User: A binder for this site faces mixed chemistry: greasy leucines and alanines on helices, with glutamates and aspartates crowded around them and a few arginines nearby. It has to cover the grease without stranding charges. The target is the C-terminal domain of the sporulation factor Spo0A, from an uncultured Intestinimonas species.
Target: MPMKMSHIEDELRAIGVTPRYRGYAQAALAIELVLEDNTRLCGIMKEVYWEVADLCGCSRYAVERNLRTISHRAWRAAPERLREIAGYPMSASPTASELIAILALYIRRQDAVLSPAAPAAPG
Starting nanobody: QVQLQESGGGLVQAGGSLRLSCAASGNISRILYMGWYRQAPGKEREFVAGILDYATEYADSVKGRFTISRDNAKNTVYLQMNSLKPEDTAVYYCAAYESRRSKRYWGQGTQVTVSS

Computed backbone of the complex, before any changes:
Amino acid sequence: MPMKMSHIEDELRAIGVTPRYRGYAQAALAIELVLEDNTRLCGIMKEVYWEVADLCGCSRYAVERNLRTISHRAWRAAPERLREIAGYPMSASPTASELIAILALYIRRQDAVLSPAAPAAPG
Amino acid sequence: QVQLQESGGGLVQAGGSLRLSCAASGNISRILYMGWYRQAPGKEREFVAGILDYATEYADSVKGRFTISRDNAKNTVYLQMNSLKPEDTAVYYCAAYESRRSKRYWGQGTQVTVSS
């Protein structure tokens, strides 16, 4: 479906994360990688951050640091939206890996809702 | 299959400017990220700039001097290089990242030579 990147951008914007922040492209790439293969979450430094770092010419530690900053900004800007899309209670800013997982899994759920065979309303 | 064709390289004096172009063709609907890399003689290929939709990333060594931009109507990414230095001399490669395959496509490269 050609709308996948617009979903990522829409959800980032909804939590106050815009292209002017350092690491925006890194966040979008990280989310895309997890959307392609959720098992990358099992070793996120190696399976996600290293590939993003290679694409963007920085270290994997810089990627993690930039995503932590983005997570903090999102928490300050839109904590209720983050709780809503996460689907569980949160009292503090998510970690970098939690943020990526929250967004990727939410977008996957949205794609499933938009694409399923609709249940019959009367039956 | 994605094909990338760079153009715009050449010889320029220090302090000058060049604009590189990278035209993408083929099955481009799944290209997520495009960027420029460069390789100087005897050195490893290094990241220069990248663009995802309208978000940009730059290597520290070019920040403030180079600008990456995109023309979606032409499926073309540009690298405007200002205040060029002899250290910028390299073969510049365009790359495109296809999200579904986790695969990067490369162009053939265009030479940029900055004379002092």
What does the nanobody bring to this surface?

Expert: Numbering runs sequentially along each chain, not by an antibody scheme. In the starting model, binder Y33 and L52 cover target L29, F47 covers L55, Y97 reaches E51, and R104 forms a salt bridge with D54. The structures and the verdicts on binding are all computed predictions of interface quality; no experiment stands behind them.

User: Step 1 makes two CDR3 changes, S99Q and S102D. What were those serines doing?

Expert: Binder S99 only grazes target E36, while S102 hydrogen-bonds to R40. With both changes, predicted binding is sharply reduced, and the model finds no dependable placement for the binder. Target acids lie near R40, so an added negative charge may be unwelcome, though the pair can't be separated. The reference stays as it was.

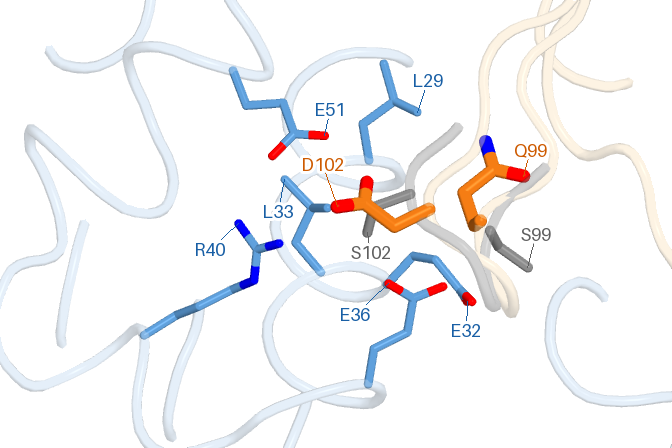
S99Q and S102D laid onto the reference's pose, near target E36 and R40, with the old side chains gray, the new ones orange and the target's residues blue. Here and below, any dashes link polar atoms that lie close in one sampled model; a bond that most other predictions lack is treated as absent in the text.

User: Step 2 pairs A55L in CDR2 with R100H in CDR3. What is at stake?

Expert: Binder A55 packs against target Y24 and A25, and the backbone of R100 hydrogen-bonds to E36. Predicted binding is sharply reduced, again without a trustworthy pose. Leucine may be too bulky where alanine fits, but R100H could share the blame. The reference is kept.

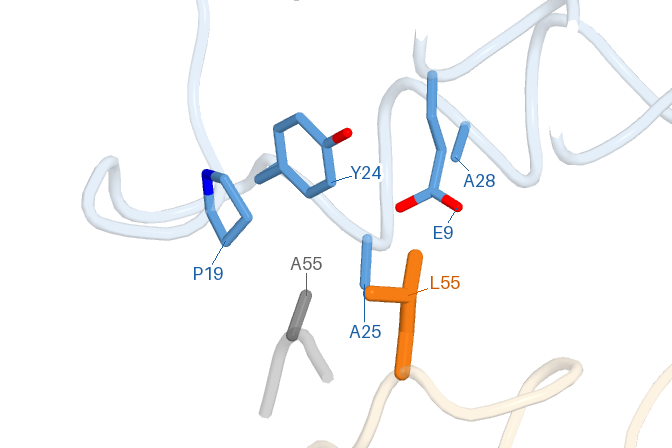
A55L beside target Y24, A25 and A28.

User: Step 3 changes neighbors in CDR1, L32R and Y33G. What did they touch?

Expert: Binder L32 packs on target L29 and E32; Y33 packs on L29 and L55. Predicted binding is sharply reduced, and the modelled complex loses its definition. Glycine has no side chain to cover those leucines, which may matter here, though L32R changed too. Neither change is carried forward.

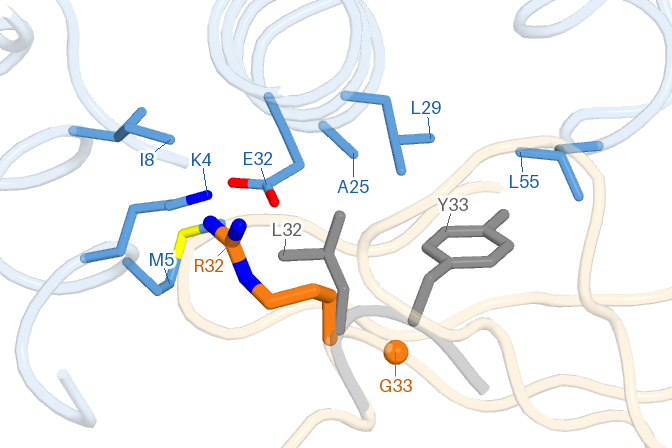
L32R and Y33G laid onto the reference's pose, near target L29, E32 and L55.

User: Step 4 combines A55L with S99F. Does an aromatic ring suit position 99?

Expert: The old contacts are A55 on target Y24 and A25, and S99's faint touch on E36. Predicted binding is sharply reduced, with no reliable pose to read. Both new side chains are much larger than the old, so crowding is a plausible cause, but the test can't say at which position. The reference holds.

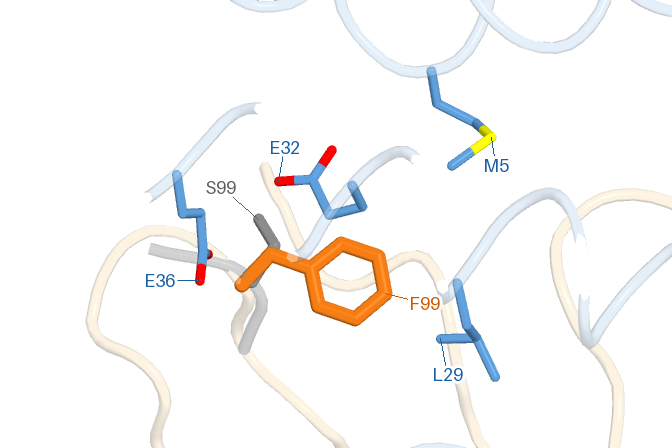
S99F laid onto the reference's pose, near target E32 and E36.

User: Step 5 returns to the two CDR3 serines with S99M and S102R. How does that go?

Expert: Starting again from S99's slight contact with target E36 and S102's hydrogen bond to R40, predicted binding is improved. M99 now packs on E32 and L33. R102 forms salt bridges with D37 and E47 and packs on R40, despite the like charge there. Elsewhere, binder L32 loses L29. A greasy side chain by L33 and a positive one among acids both make sense, though their shares are unknown. Both changes enter the reference.

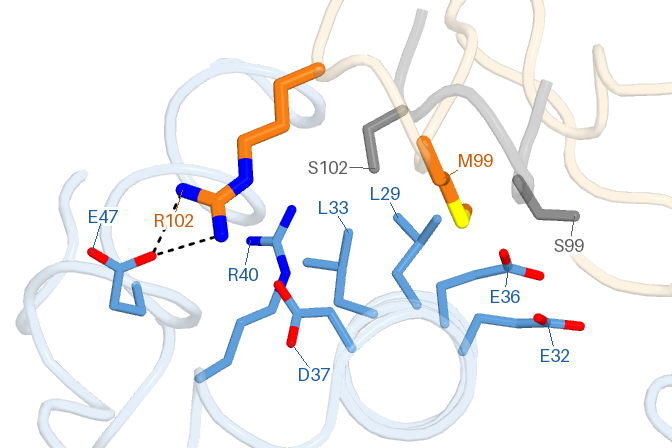
S99M and S102R among target L33, D37, R40 and E47.

User: Step 6 is a single CDR2 change, L52F. What does L52 hold?

Expert: It packs on target A28 and L29. Predicted binding is sharply reduced. F52 still packs on L29 but trades A28 for A25, while binder Y33 loses L29 and E57 loses C56. R104 gains contacts with D54. The larger ring may disturb its neighbors, yet these mixed contacts don't fully explain so large a drop. L52 remains.

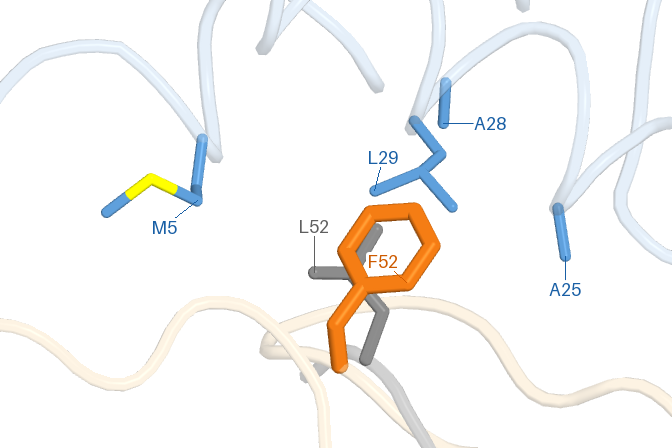
L52F beside target A25, A28 and L29.

User: Step 7 changes Y33F and A55I together. What could be lost?

Expert: In the reference, Y33 packs on target L29 and L55, and its side chain hydrogen-bonds to the backbone of L55. A55 packs on Y24 and A25. Predicted binding is sharply reduced, and no pose can be trusted. Phenylalanine lacks the hydroxyl needed for that hydrogen bond, and isoleucine is bulkier than alanine; either could contribute. The reference doesn't move.

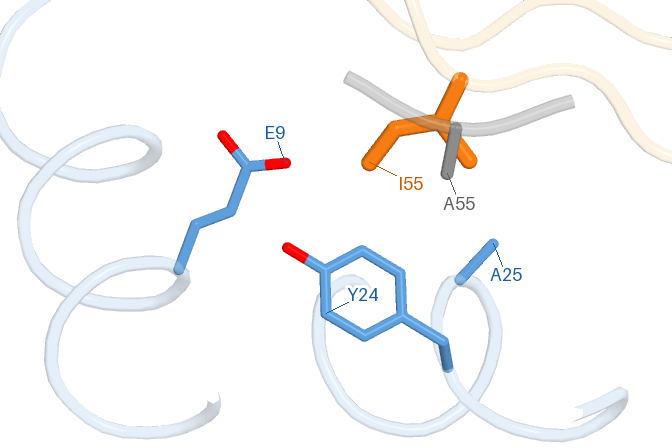
A55I beside target E9, Y24 and A25.

User: Step 8 tests position 33 alone, with Y33L. Is grease enough?

Expert: The same tyrosine contacts are at risk: packing on target L29 and L55, plus the hydrogen bond to L55's backbone. Predicted binding is sharply reduced, with the binder's placement left uncertain. Leucine is greasy but has neither ring nor hydroxyl, so it probably can't do both of tyrosine's jobs. Y33 stays.

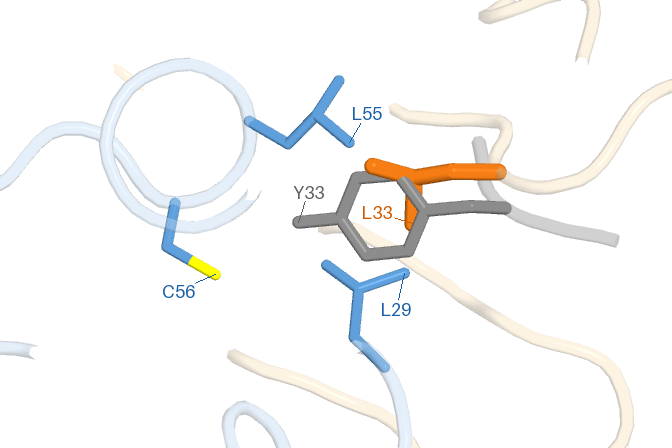
Y33L beside target L29, L55 and C56.

User: Step 9 puts an acid there instead, Y33E. Does that fare differently?

Expert: Y33 is still the residue packing on target L29 and L55 and bonding to L55's backbone. Predicted binding is sharply reduced, and the pose is unreliable. A negative charge is a likely mismatch for two leucines. The tyrosine is retained.

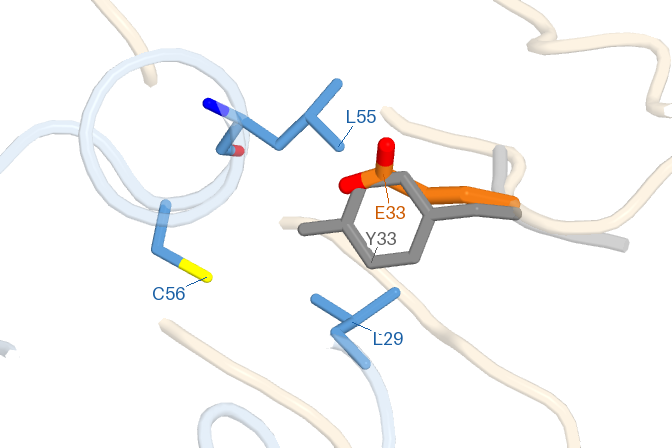
Y33E laid onto the reference's pose, near target L29 and L55.

User: Step 10 trims position 52, with L52V. How much does size matter?

Expert: L52 packs on target A28 and L29. Predicted binding is sharply reduced: V52 keeps L29 but loses A28. The shorter side chain probably covers too little, though one lost contact seems a small cause for such a fall. L52 stays in the reference.

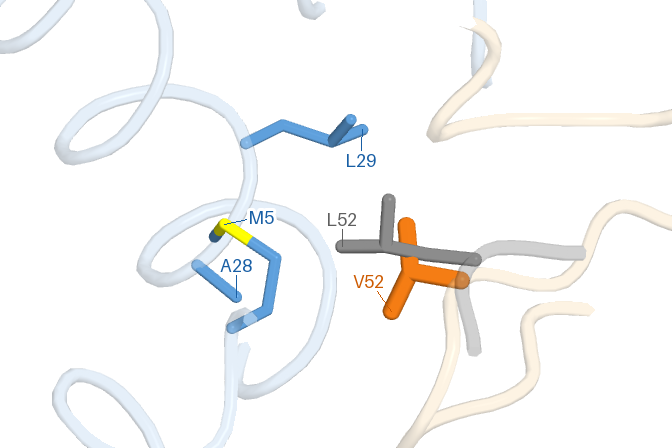
L52V beside target A28 and L29.

User: Step 11 changes D53T in CDR2 and R102N in CDR3. What do they give up?

Expert: Binder D53 packs on target M5, while R102 has its salt bridges with D37 and E47 and its packing on R40. Predicted binding is sharply reduced, and no convincing pose emerges. Asparagine has no charge to replace those salt bridges, a likely part of the loss, but the effect of D53T can't be split off. Neither is adopted.

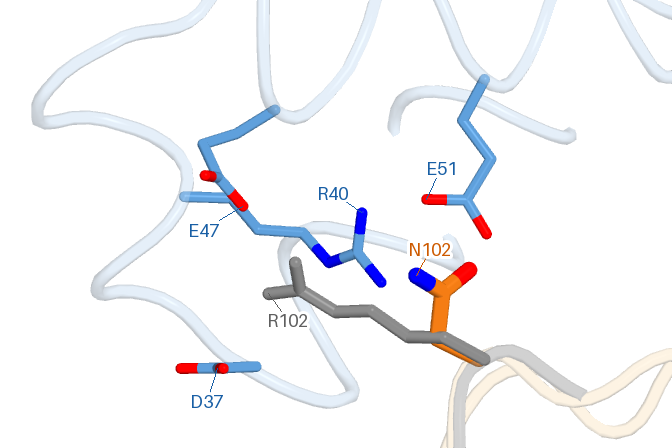
R102N laid onto the reference's pose, near target D37, R40 and E47.

User: Step 12 isolates position 102, with R102H. Can histidine stand in?

Expert: It would have to replace arginine's salt bridges to target D37 and E47. Predicted binding is sharply reduced. H102 hydrogen-bonds to R40, but both salt bridges are gone. Histidine is mostly uncharged at neutral pH, which fits that loss. R102 is kept.

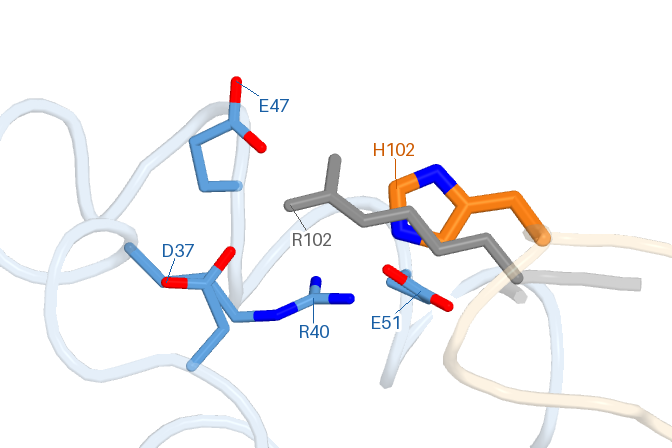
R102H beside target D37, R40 and E47.

User: Step 13 makes two CDR2 changes, L52F and Y54T. What does Y54 add to the picture?

Expert: Y54 packs on target M5, E9, Y24 and A28, beside L52's contacts with A28 and L29. Together, the changes leave predicted binding improved. The pose shifts: F52 packs on I8, A28, L29 and E32, and T54 hydrogen-bonds to E9 through both backbone and side chain. Binder E57 gains Q26, R102 loses D37, and D53 sits close to like-charged E9. L52F did poorly alone, so the smaller threonine may make room for the ring; Y54T alone is untested. Both changes join the reference.

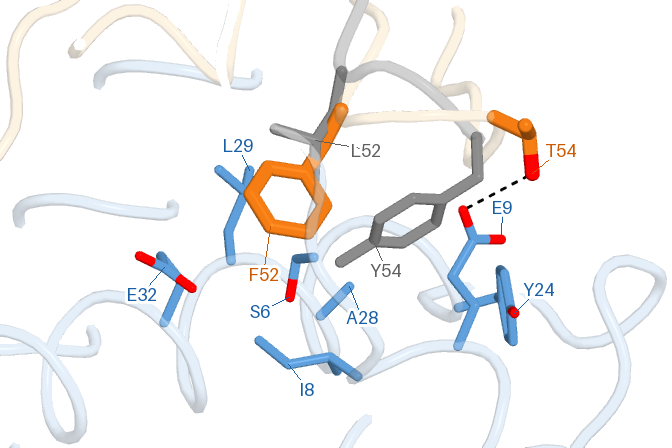
L52F and Y54T among target I8, E9, A28 and L29.

User: Step 14 repeats Y33L on this new reference. Does the shifted pose change the answer?

Expert: Y33 still packs on target L29 and L55 and bonds to L55's backbone. Predicted binding is sharply reduced. This time L33 does pack on both leucines, but the hydrogen bond is missing, binder L32 loses M5 and F47 loses L55. The absent hydroxyl is a reasonable suspect. Y33 stays.

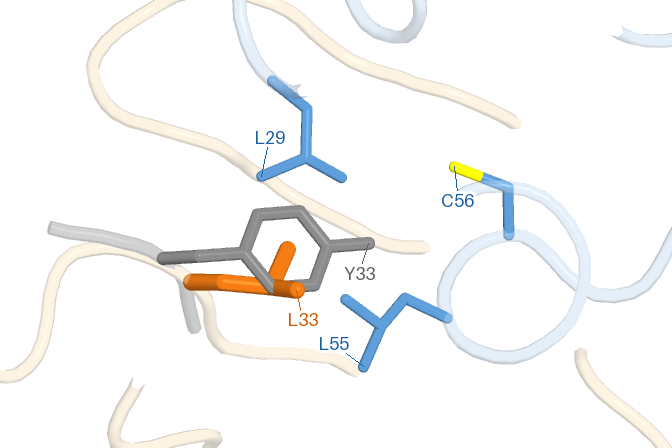
Y33L in the shifted pose, beside target L29 and L55.

User: Step 15 pairs I31F with L32R in CDR1. What are the old contacts now?

Expert: I31 shares a backbone-to-backbone hydrogen bond with target K4; L32 packs on K4, M5 and E32. Predicted binding is unchanged, near enough. R32 gains a salt bridge with E32 and R104 packs on L55, but F31 has no steady contact, F47 loses L55, and T54 loses its backbone bond to E9. Gains and losses may roughly cancel. The reference keeps I31 and L32.

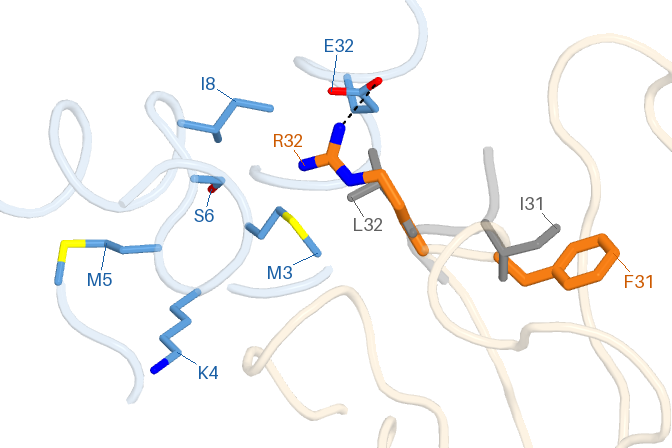
I31F and L32R near target K4, M5 and E32.

User: Step 16 tries L32N by itself. What does a neutral polar residue do there?

Expert: It replaces L32's packing on target K4, M5 and E32. Predicted binding is improved. N32 keeps K4, gives up M5 and hydrogen-bonds to E32. A polar side chain probably suits that glutamate better than a greasy one. L32N is carried forward.

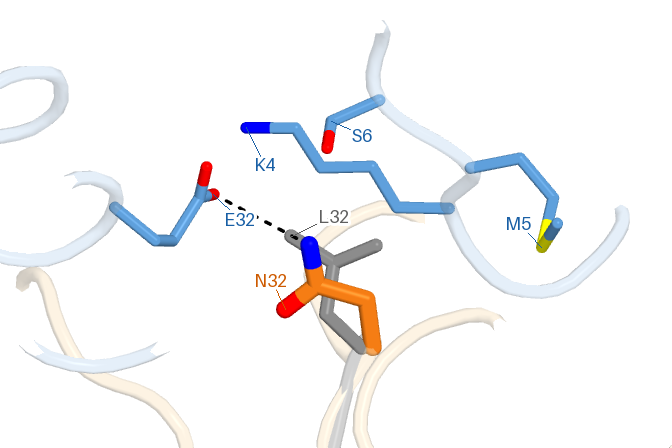
L32N beside target K4, M5 and E32.

User: Step 17 combines S29K in CDR1 with A55L. What does A55 do in this pose?

Expert: Its backbone hydrogen-bonds to target E9 and its side chain packs on Y24 and A25; S29 packs on M1. Predicted binding is plainly reduced. K29 finds no steady contact. L55 adds M5 but loses the bond to E9, while F52 swaps I8 and A28 for M5 and A25, and Y33 loses L29. Leucine's extra bulk may push neighbors aside, though S29K is also present. The reference stands.

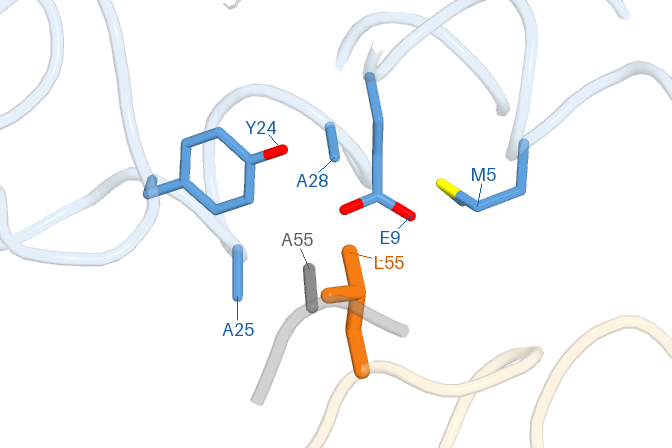
A55L near target M5, E9, Y24 and A25.

User: Step 18 gives A55L a different partner, M34I. Is the pattern the same?

Expert: M34 packs on target M3, and A55 has the contacts just described. Predicted binding is plainly reduced, and the pose shifts. I34 has no steady contact, and F52 and Y33 lose the same partners as in the previous step. That repetition points toward A55L, without isolating it. Neither change is kept.

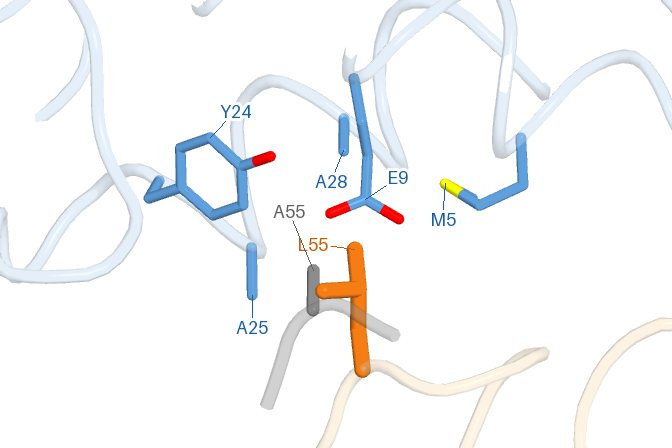
A55L, from the pairing with M34I, near target M5, E9 and Y24.

User: Step 19 changes I28F in CDR1 and F52P in CDR2. What do those two support?

Expert: I28 packs on target M3, and F52 covers I8, A28, L29 and E32. Predicted binding is sharply reduced, with no dependable pose. Proline is smaller and has no aromatic ring, so it probably can't cover that patch, but I28F may contribute. The reference remains.

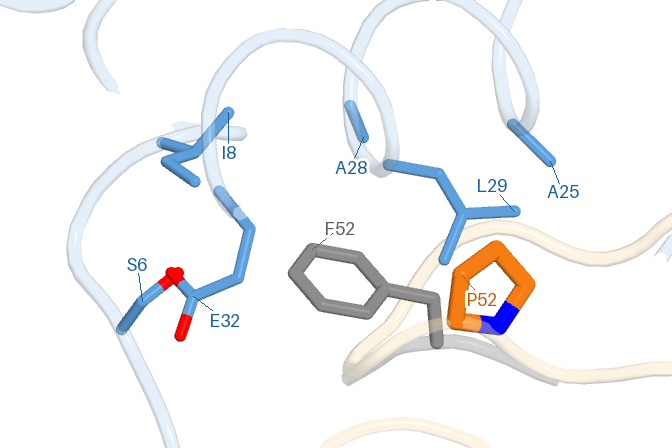
F52P laid onto the reference's pose, near target I8, A28, L29 and E32.

User: Which design stands at the end?

Expert: It is the reference from step 16, carrying L32N, L52F, Y54T, S99M and S102R. Its predicted binding is far better than the starting design's, and the model places it with confidence.
Final design: QVQLQESGGGLVQAGGSLRLSCAASGNISRINYMGWYRQAPGKEREFVAGIFDTATEYADSVKGRFTISRDNAKNTVYLQMNSLKPEDTAVYYCAAYEMRRRKRYWGQGTQVTVSS

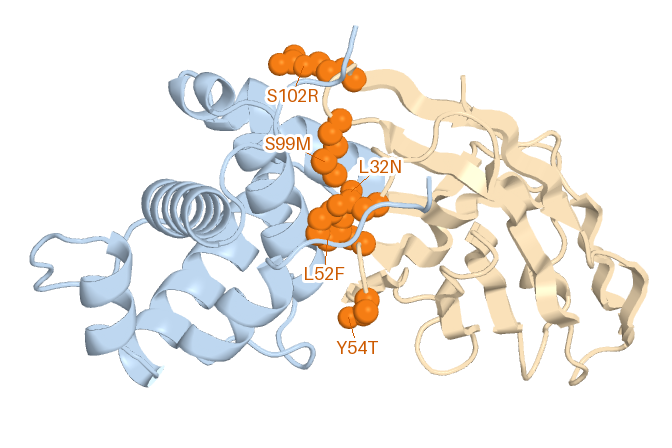
The whole final complex, with the target pale blue, the binder pale orange and the side chains that differ from the start shown as orange spheres.

User: So what does this target want from a binder?

Expert: The predictions favor an aromatic center with polar and charged edges. At 33 they favor tyrosine, which covers target L29 and L55 and bonds to L55's backbone; every replacement did worse, leucine and glutamate even on their own. At 52, phenylalanine works with threonine at 54, whose bonds to E9 belong to the same improved pose. Without Y54T, phenylalanine did poorly, and valine was too little for the original leucine's place.

Around that center, charge and polarity should match. Asparagine at 32 suits target E32. Arginine at 102 suits the acidic side of the R40 region, where histidine fell short, as did asparagine and aspartate in paired changes. Methionine at 99 came in with R102, so its own share is unknown; it packs by L33, while glutamine and phenylalanine failed there only in company.

Avoid bulk at 55: leucine and isoleucine never helped, though always alongside another change. Small alanine is the safer choice. The modelled salt bridges from binder R100 to E36 and R104 to D54 also look worth keeping, though no step tests either one alone.